# Pairing charge and shape on a DNA polymerase beta domain

A surface that mixes exposed hydrocarbon with carboxylates poses a double problem. A binder must cover the nonpolar patches while leaving each nearby acid access to water or a suitable partner. The target here, a DNA polymerase beta domain protein region from Thermoprotei, presents such a surface.

Target sequence: MRSLEEIKFYEIDLEKVVETLKKYFEKRSDVAVAVLFGSALRRRKVRDIDIAVHADWSLEELLEATAELEKELGTPVDIVPLPNAPPQVRLKALAEGLPITVKNHALYTELLKEAIGETRDMEAKLREERRAKDRRQRRGETAKT

Starting binder, a 63-residue minibinder with three helices: MPPLPLYRAFRREFRFYARRLARARREGDADGPDLLRDLLEWLAHFRPQPGMPDFLRRFFLPD

Backbone model:
């Protein structure tokens, strides 16, 4: 049974984080894109360091990379595989993140365009689902009168 | 359920297991294989609900 754990914040030095990440991902030929995003870009104290990657990783490779970076950074790391992320998360990372390594600039641009378009499409689908639910509720209320 | 809250719930639990596994491996704790098995068992029971996005399929796809 999981107990409630105390929320812990870690003090970070963004320049050192970026330097460490660049050295790590420079050596990873299997990583086409790596981007630092989230609160580490704006705050000195964070719960974790968010990194988005475009790589064809197995679960074990993802877990290994997470452990290696946590050891080097002394701070919890959350690696988000871009192929597995919802479009809103991909858009946040790619549009607002700090590129650490971009070995294929055409791919980076394509990923950003896809994230923009897919986010727009998903939001449109959610709006239509809400409108359809509202129409059904109005029809049900009318029938009960 | 909307995709983003479902993804965030998945990531929260994934991080819980991943951090414990990373610590066990760093300290040479013999519990590392048990923690990996627990994660895999959790993934097997975390069935996607209707409308769940493809981002979890990588962890559930058969060989």
């Amino acid at each position: 049974m999981r107990s409630l754990e105390e929320i812990k914040f870690y003090e970070i030095d963004l320049e050192k984080v970026v330097e460490t990440l660049k050295k790590y991902f420079e050596k990873r030929s299997d990583v086409a894109v790596a981007v630092l995003f989230g609160s580490a870009l704006r705050r000195r104290k964070v719960r974790d360091i968010d990194i988005a990657v475009h790589a064809d990783w197995s679960l074990e490779e993802l877990l290994e990379a997470t452990a290696e970076l946590e050891k080097e950074l002394g701070t919890p790391v959350d690696i988000v595989p871009l192929p597995n992320a919802p479009p809103q998360v991909r858009l946040k990372a790619l549009a607002e993140g700090l590129p650490i390594t971009v070995k294929n600039h055409a791919l980076y641009t394509e990923l950003l365009k896809e994230a923009i378009g897919e986010t727009r499409d998903m939001e449109a689908k959610l709006r239509e689902e809400r409108r359809a639910k509202d129409r059904r509720q109005r029809r049900g209320e009318t029938a009960k009168t | 359920m909307p995709p983003l809250p479902l993804y965030r719930a998945f990531r929260r639990e994934f991080r819980f297991y991943a951090r414990r596994l990373a610590r066990a491996r760093r300290e040479g704790d013999a519990d590392g294989p048990d923690l990996l098995r627990d994660l895999l068992e959790w993934l097997a029971h975390f069935r996607p609900q209707p409308g769940m996005p493809d981002f979890l399929r990588r962890f559930f796809l058969p060989d």

All structures and binding verdicts here come from computation, not experiment. Each mutant is built on and compared with the template, the best design up to that point.

## The leucine patch and its surroundings

Mutant 1 changes F to Y at position 59, in the binder's third helix, where the phenyl ring grazes target L59 and L62. The replacement is predicted to improve binding and enters the template. The tyrosine lies lightly against target W57, S58 and L59, while binder M1 gains packing on target A85 and P86. A hydroxyl may suit this partly exposed edge, although no hydrogen bond appears to explain the gain.

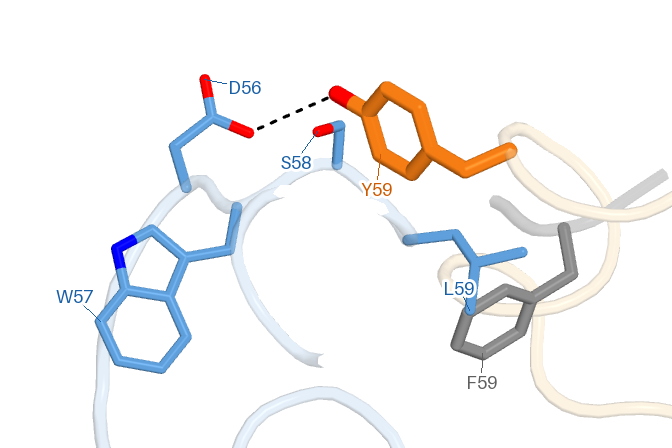
F to Y at position 59 near target D56, W57, S58 and L59, with the old binder laid onto the new pose; in close-ups the old side chain is gray, the new one orange and target residues blue. Here and below, any dashes link polar atoms that lie close in one sampled model; only those that persist from model to model count as bonds in the text.

Mutant 2 changes A to R at position 22, a first-helix residue resting on target A67. It underperforms by a wide margin in silico, and no reliable complex emerges. A long side chain may be hard to accommodate in this template, but there is no dependable structure to confirm that.

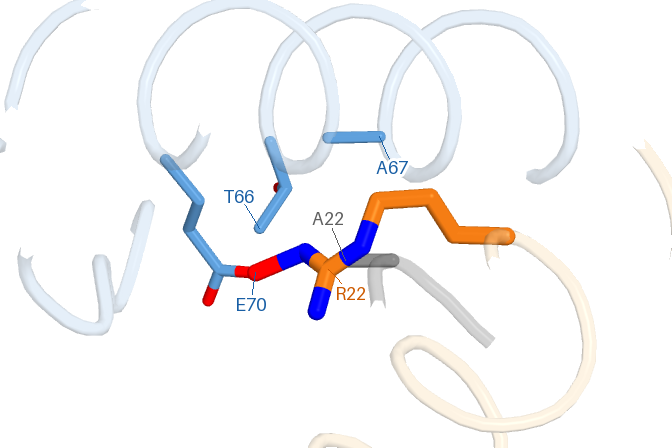
A to R at position 22, beside target T66, A67 and E70.

Mutant 3 combines F to D at position 16, D to T at position 54 and Y to H at position 59. Binder F16 packs against target R2 and E5, D54 has no lasting contact, and Y59 skims target W57, S58 and L59. Predicted binding is much worse, with the binder's placement uncertain. An aspartate near target E5 could be repelled, but the three effects cannot be separated.

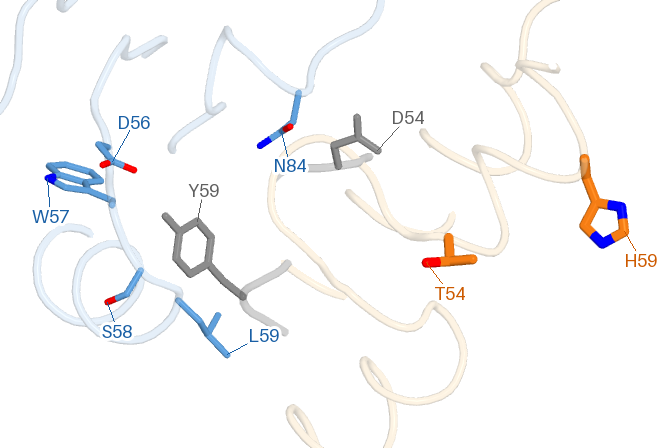
Y to H at position 59 and D to T at position 54, laid onto the template's pose, with target D56, W57, S58, L59 and N84.

Mutant 4 makes F to Y at position 16, L to I at position 36 and L to T at position 40. The ring lies on target R2 and E5, while the two second-helix leucines brush target L63 and L59, respectively. The set is predicted to impair binding severely and yields no trustworthy arrangement. Isoleucine and threonine branch close to the backbone and favor helices less than leucine does, so the binder's own fold may suffer.

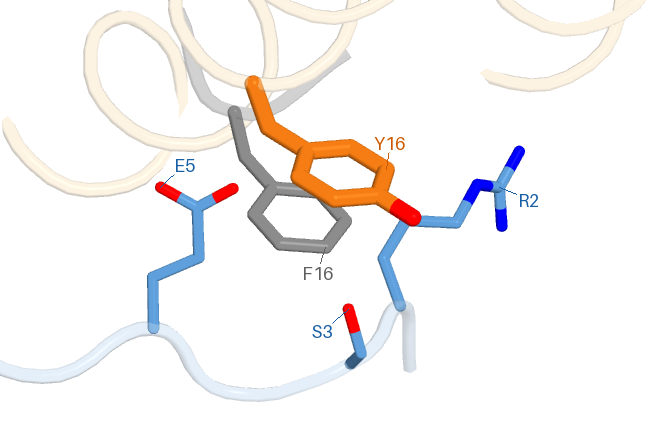
F to Y at position 16, near target R2, S3 and E5.

## The acidic strand and the binder's periphery

Mutant 5 changes R to K at position 11, in the first helix. The arginine forms a salt bridge with target D78 and a hydrogen bond to the backbone of target I79. This mutant is predicted to bind far worse, and its position on the target is unresolved. Lysine keeps the charge but has less reach and fewer hydrogen-bond donors, which may matter in this template.

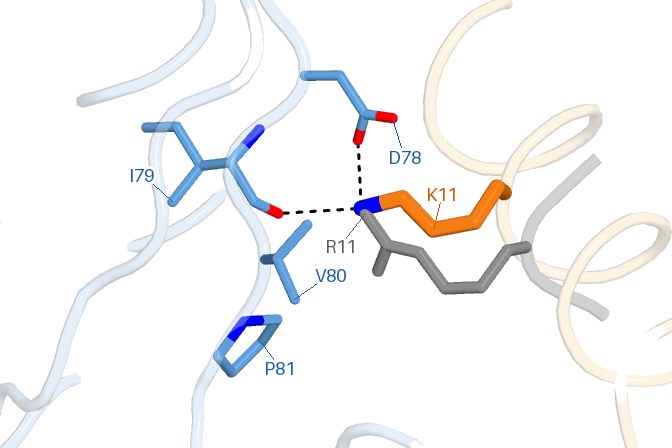
R to K at position 11, beside target D78, I79, V80 and P81.

Mutant 6 joins R to K at position 11 with L to Y at position 36 and P to R at position 48. Binder R11 holds target D78 and I79, L36 grazes target L63, and P48 has no stable partner. The combination outperforms the template in silico, and all three replacements carry forward.

Binder K11 reproduces the arginine's salt bridge and hydrogen bond, Y36 packs on target L63, and R48 makes no steady contact. Packing around target A85 and P86 passes from binder M1 and L4 to F55. Lysine can therefore serve at position 11, apparently given support from one or both companion replacements.

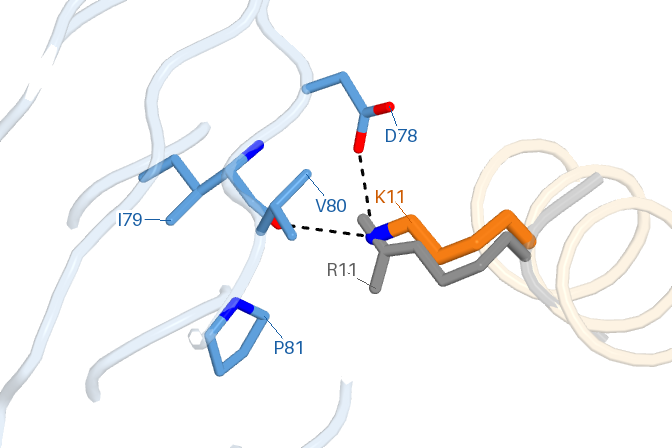
R to K at position 11 in mutant 6, with target D78, I79, V80 and P81.

Mutant 7 alters the first helix: P to E at position 3, R to K at position 15 and A to R at position 22. Binder P3 packs on target M122, R15 lies against and pairs with target D78, and A22 just reaches target A67. Predicted binding improves, making this the template.

Binder E3 only skims target P87, but K15 bridges both D48 and D78 of the target. Binder R22 lies along target T66 and A67 and pairs with E70, using its hydrocarbon stem for packing and its tip for charge. These added pairings plausibly help, though none is isolated. Since the same arginine underperforms in mutant 2, its value seems to depend on the surrounding sequence.

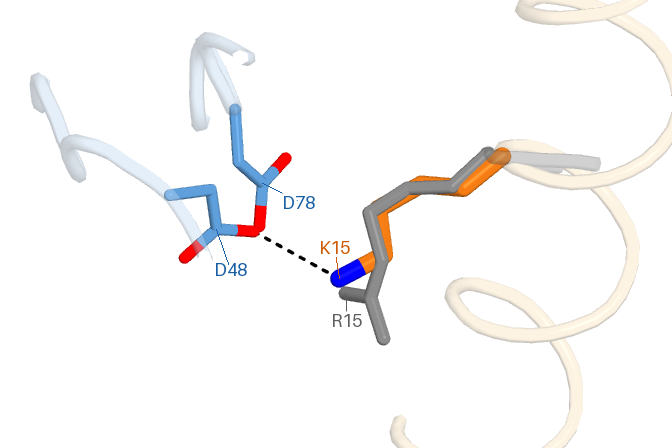
R to K at position 15, with target D48 and D78.

Mutant 8 changes P to H at position 50, a second-helix residue with no steady hold on the target. The replacement is predicted to improve binding and is retained. The histidine also stays clear of the target, yet binder E3 now packs on target P86 and R58 hydrogen-bonds to the backbone of target A55. Binder F55 trades its earlier contacts with target N84 for a backbone-to-backbone hydrogen bond, and Y7 leaves target A85. Removing proline's constraint may let the third helix settle differently.

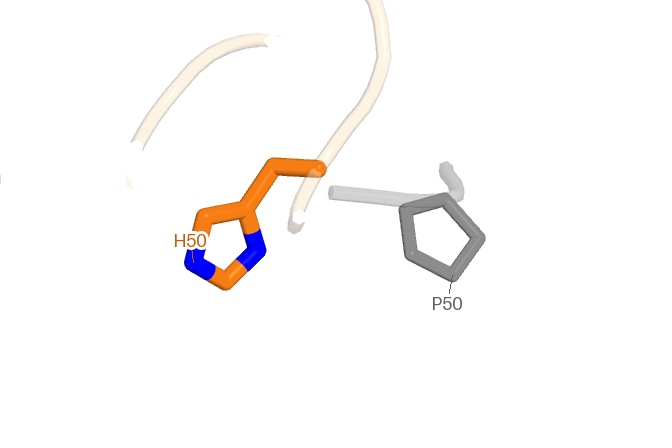
P to H at position 50, with the old binder laid onto the new pose and no target residue near enough to draw.

## Along the binder's first helix

Mutant 9 makes E to Q at position 13, F to Y at position 14 and F to R at position 16. Binder E13 pairs with target R2, F14 packs on target L59 and L62, and F16 by now has no regular contact. The mutant underperforms heavily in silico, with no credible bound structure. A lost charge pair, a hydroxyl among leucines or a positive charge near target R2 could each contribute.

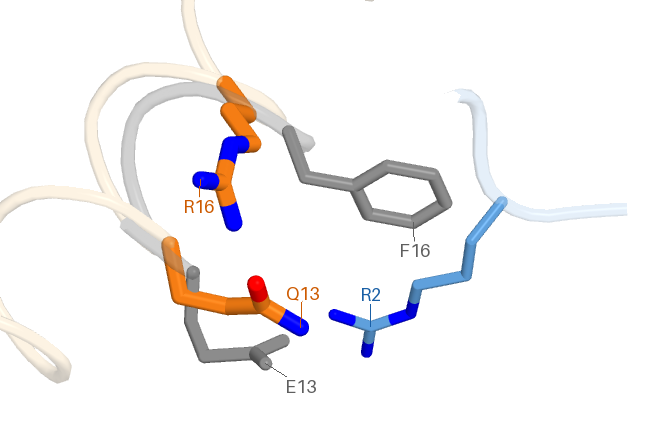
F to R at position 16 and E to Q at position 13, laid onto the template's pose near target R2.

Mutant 10 brings together E to R at position 3, Y to L at position 36 and L to F at position 43. Binder E3 rests on target P86, Y36 lightly touches target E60 and L63, and L43 grazes target L59. The result is predicted to bind worse. Neither R3 nor F43 keeps a steady contact, and L36 only brushes target E60. Binder L39 also leaves target L63 and F55 leaves target P86, so thinner coverage of both nonpolar patches is a plausible cause.

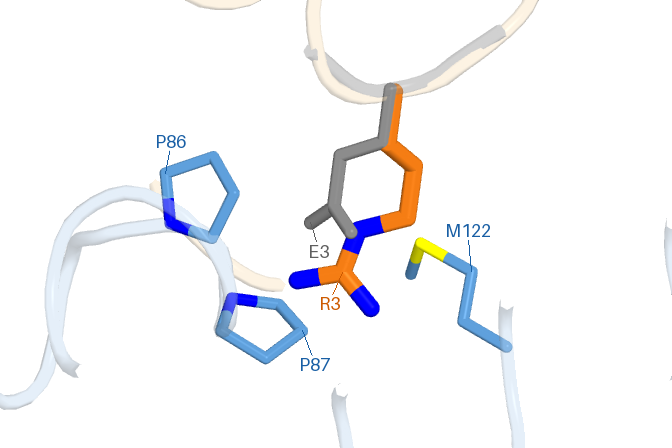
E to R at position 3, with target P86, P87 and M122.

Mutant 11 changes A to S at position 18, whose methyl group just meets target L63. This small replacement is predicted to impair binding greatly, leaving the complex ill defined. Serine may put an unpartnered hydroxyl beside a leucine, and it also supports a helix less well than alanine.

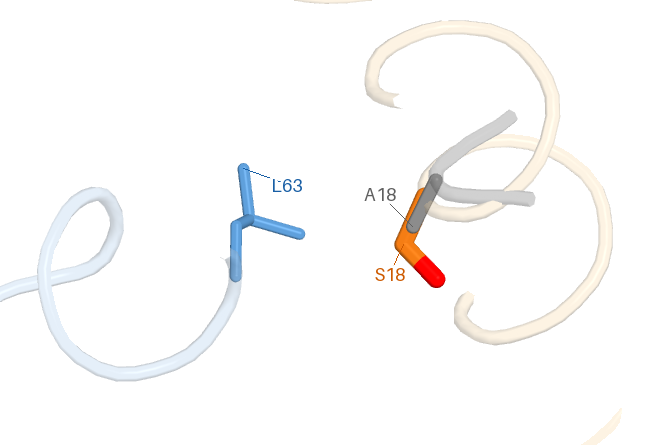
A to S at position 18, next to target L63.

Mutant 12 changes E to P at position 13, the salt-bridge partner of target R2. It is predicted to bind much worse. The proline finds no partner and the binder shifts, losing the contacts of E3, K11 and F14 with target P86, I79 and L62, respectively. Proline lacks the backbone hydrogen that a helix needs, so distortion probably explains such widespread losses.

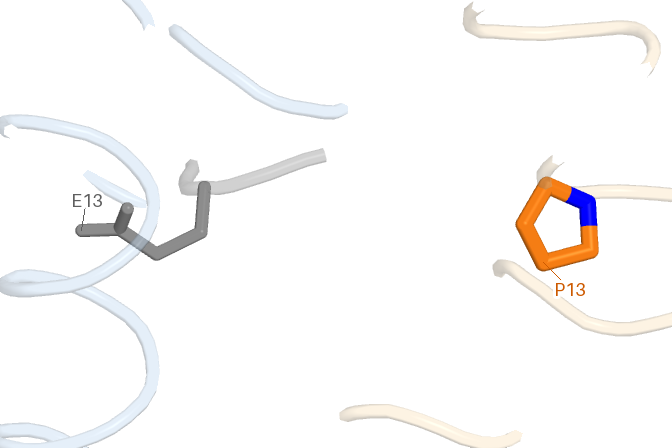
E to P at position 13, with the old binder laid onto the new pose and no target residue within drawing range.

Mutant 13 combines F to Y at position 14, F to R at position 16 and D to A at position 54. Binder F14 covers target L59 and L62, F16 is unengaged, and D54 grazes target N84. Predicted binding is essentially unchanged, and the template stays.

Binder Y14 keeps only target L59, R16 remains free and A54 still grazes target N84. Binder L21 and R22 gain packing on target L63, perhaps offsetting the loss of the bridge between binder E13 and target R2. The contrast with mutant 9 points to Q13 as a liability there, or to A54 as compensation here.

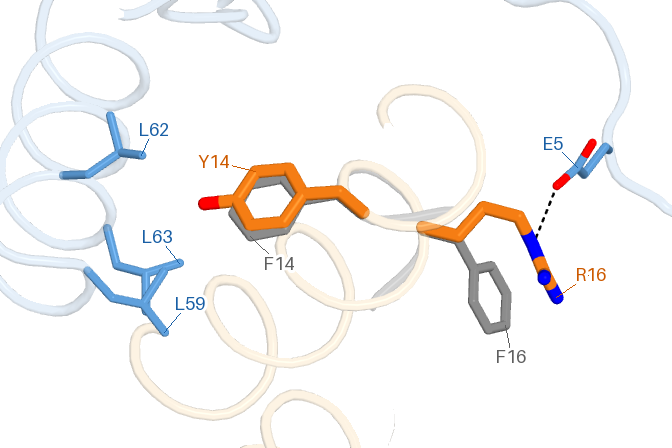
F to Y at position 14 and F to R at position 16, with target E5, L59, L62 and L63.

## The proline-rich loop and the flanking acids

Mutant 14 changes Y to F at position 7, where the ring packs on target P86 and V89. It underperforms sharply in silico. The phenylalanine actually extends its packing to target V80 and A85. However, binder F55 loses its backbone bond to target N84 and its packing on P86, and binder R58 releases target A55. Without the hydroxyl, the ring may settle where it disturbs the third helix.

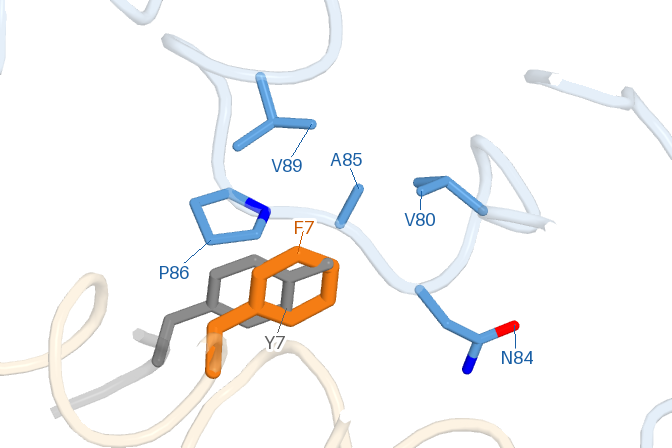
Y to F at position 7, among target V80, N84, A85, P86 and V89.

Mutant 15 changes F to T at position 55, which packs on target P86 and bonds, backbone to backbone, with target N84. The replacement is predicted to impair binding. Threonine still meets P86, but the backbone bond disappears, as do the contacts of binder R58 with target A55 and P81. The large ring probably helps hold this helix in register with the loop.

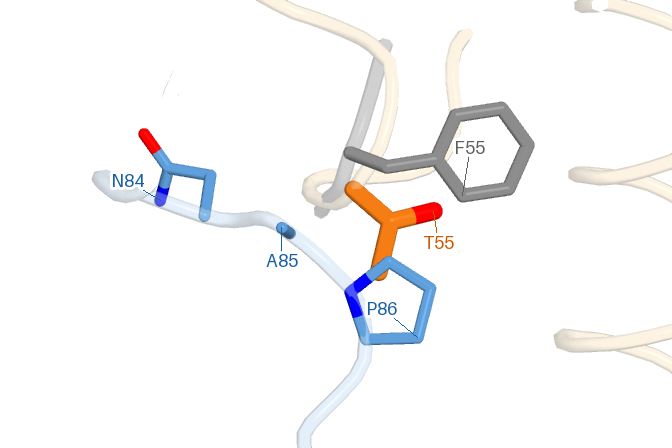
F to T at position 55, beside target N84, A85 and P86.

Mutant 16 changes D to S at position 54, a third-helix residue in marginal contact with target N84. Predicted binding is far worse. The serine has no steady contact and the binder moves, gaining some packing on target L63, T66 and E70 but breaking the bridge from binder R25 to target E60. Local contacts do not explain so large an effect, and the tolerance of alanine in mutant 13 argues against a strict need for the charge.

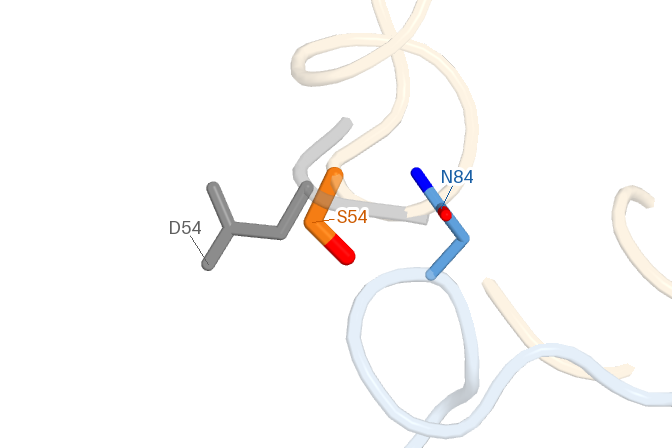
D to S at position 54, near target N84.

Mutant 17 changes R to K at position 25, the first-helix partner of target E60. The lysine version is predicted to bind worse. It makes no lasting contact, and a new hydrogen bond from binder Y36 to target E60 apparently does not make up the loss. Arginine's greater reach probably matters here.

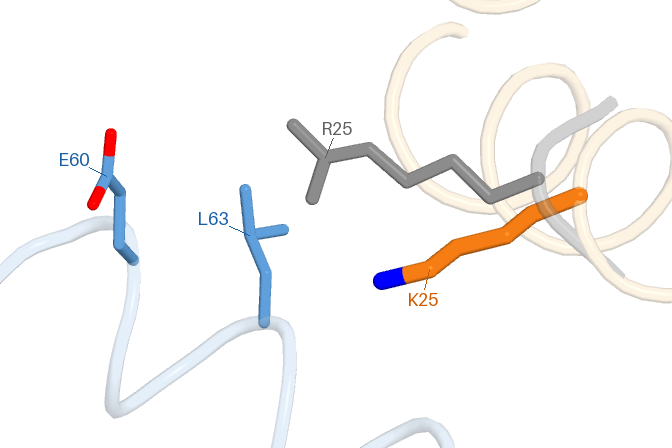
R to K at position 25, with target E60 and L63.

Mutant 18 makes K to R at position 15, R to K at position 19 and R to H at position 58. Binder K15 and R19 both pair with target D48, and K15 also packs on target D78. Binder R58 pairs with target D56, bonds to the backbone of A55 and packs on P81, P83 and N84. The mutant underperforms markedly in silico.

Binder R15 now pairs with target D78 and K19 with target E5, abandoning D48. Binder H58 keeps the packing and hydrogen-bonds to target P83 and N84, but loses D56 and A55. Leaving two acids without these partners is a likely cost, though no single replacement can be blamed.

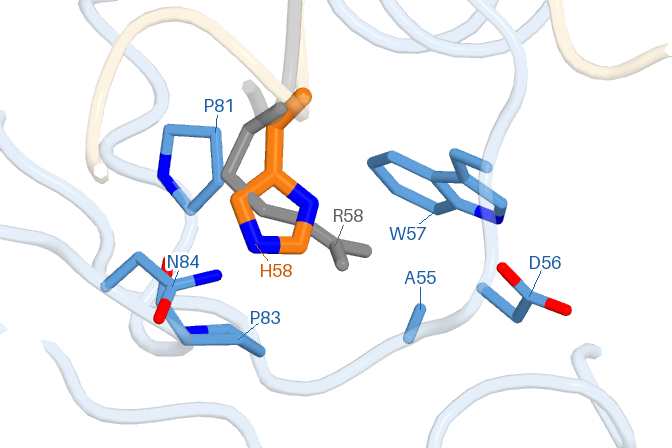
R to H at position 58, with target A55, D56, W57, P81, P83 and N84.

## What the site asks of a binder

The best design is mutant 8, which has a confidently modelled interface and is predicted to bind far better than the starting binder. It carries E3, K11, K15, R22, Y36, R48, H50 and Y59.

Final sequence: MPELPLYRAFKREFKFYARRLRRARREGDADGPDLYRDLLEWLAHFRRQHGMPDFLRRYFLPD

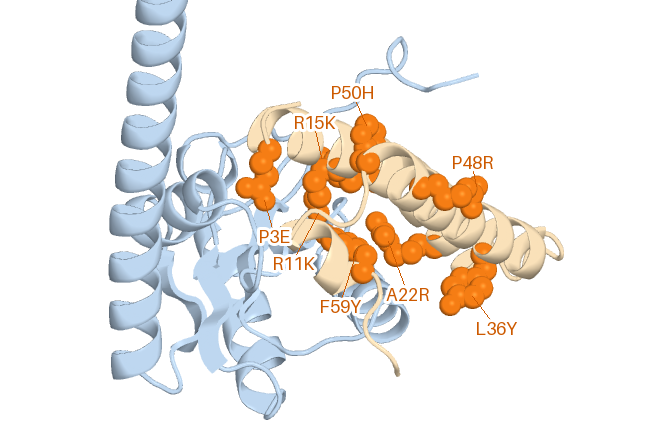
The whole final complex, with the target pale blue, the binder pale orange and side chains that differ from the start shown as orange spheres.

The predictions favor a row of positive side chains along the binder's first helix: K11 for target D78 and the I79 backbone, K15 and R19 for D48, R22 for E70 and R25 for E60. In the third helix, binder R58 serves target D56 and A55, while at the edge binder E13 pairs with target R2.

They also favor nonpolar cover beside these charges. Binder F14 and L39 cover target L59, L62 and L63, with a small nonpolar A18 nearby, and binder Y59 packs on target L62 and P81. The target's P86 region prefers tyrosine at binder position 7 and phenylalanine at 55.

The computed results discourage proline at binder position 13, serine at 18 or 54, and treating lysine and arginine as interchangeable. They also caution against judging a replacement by its own contacts, since its predicted effect often depends on the rest of the binder.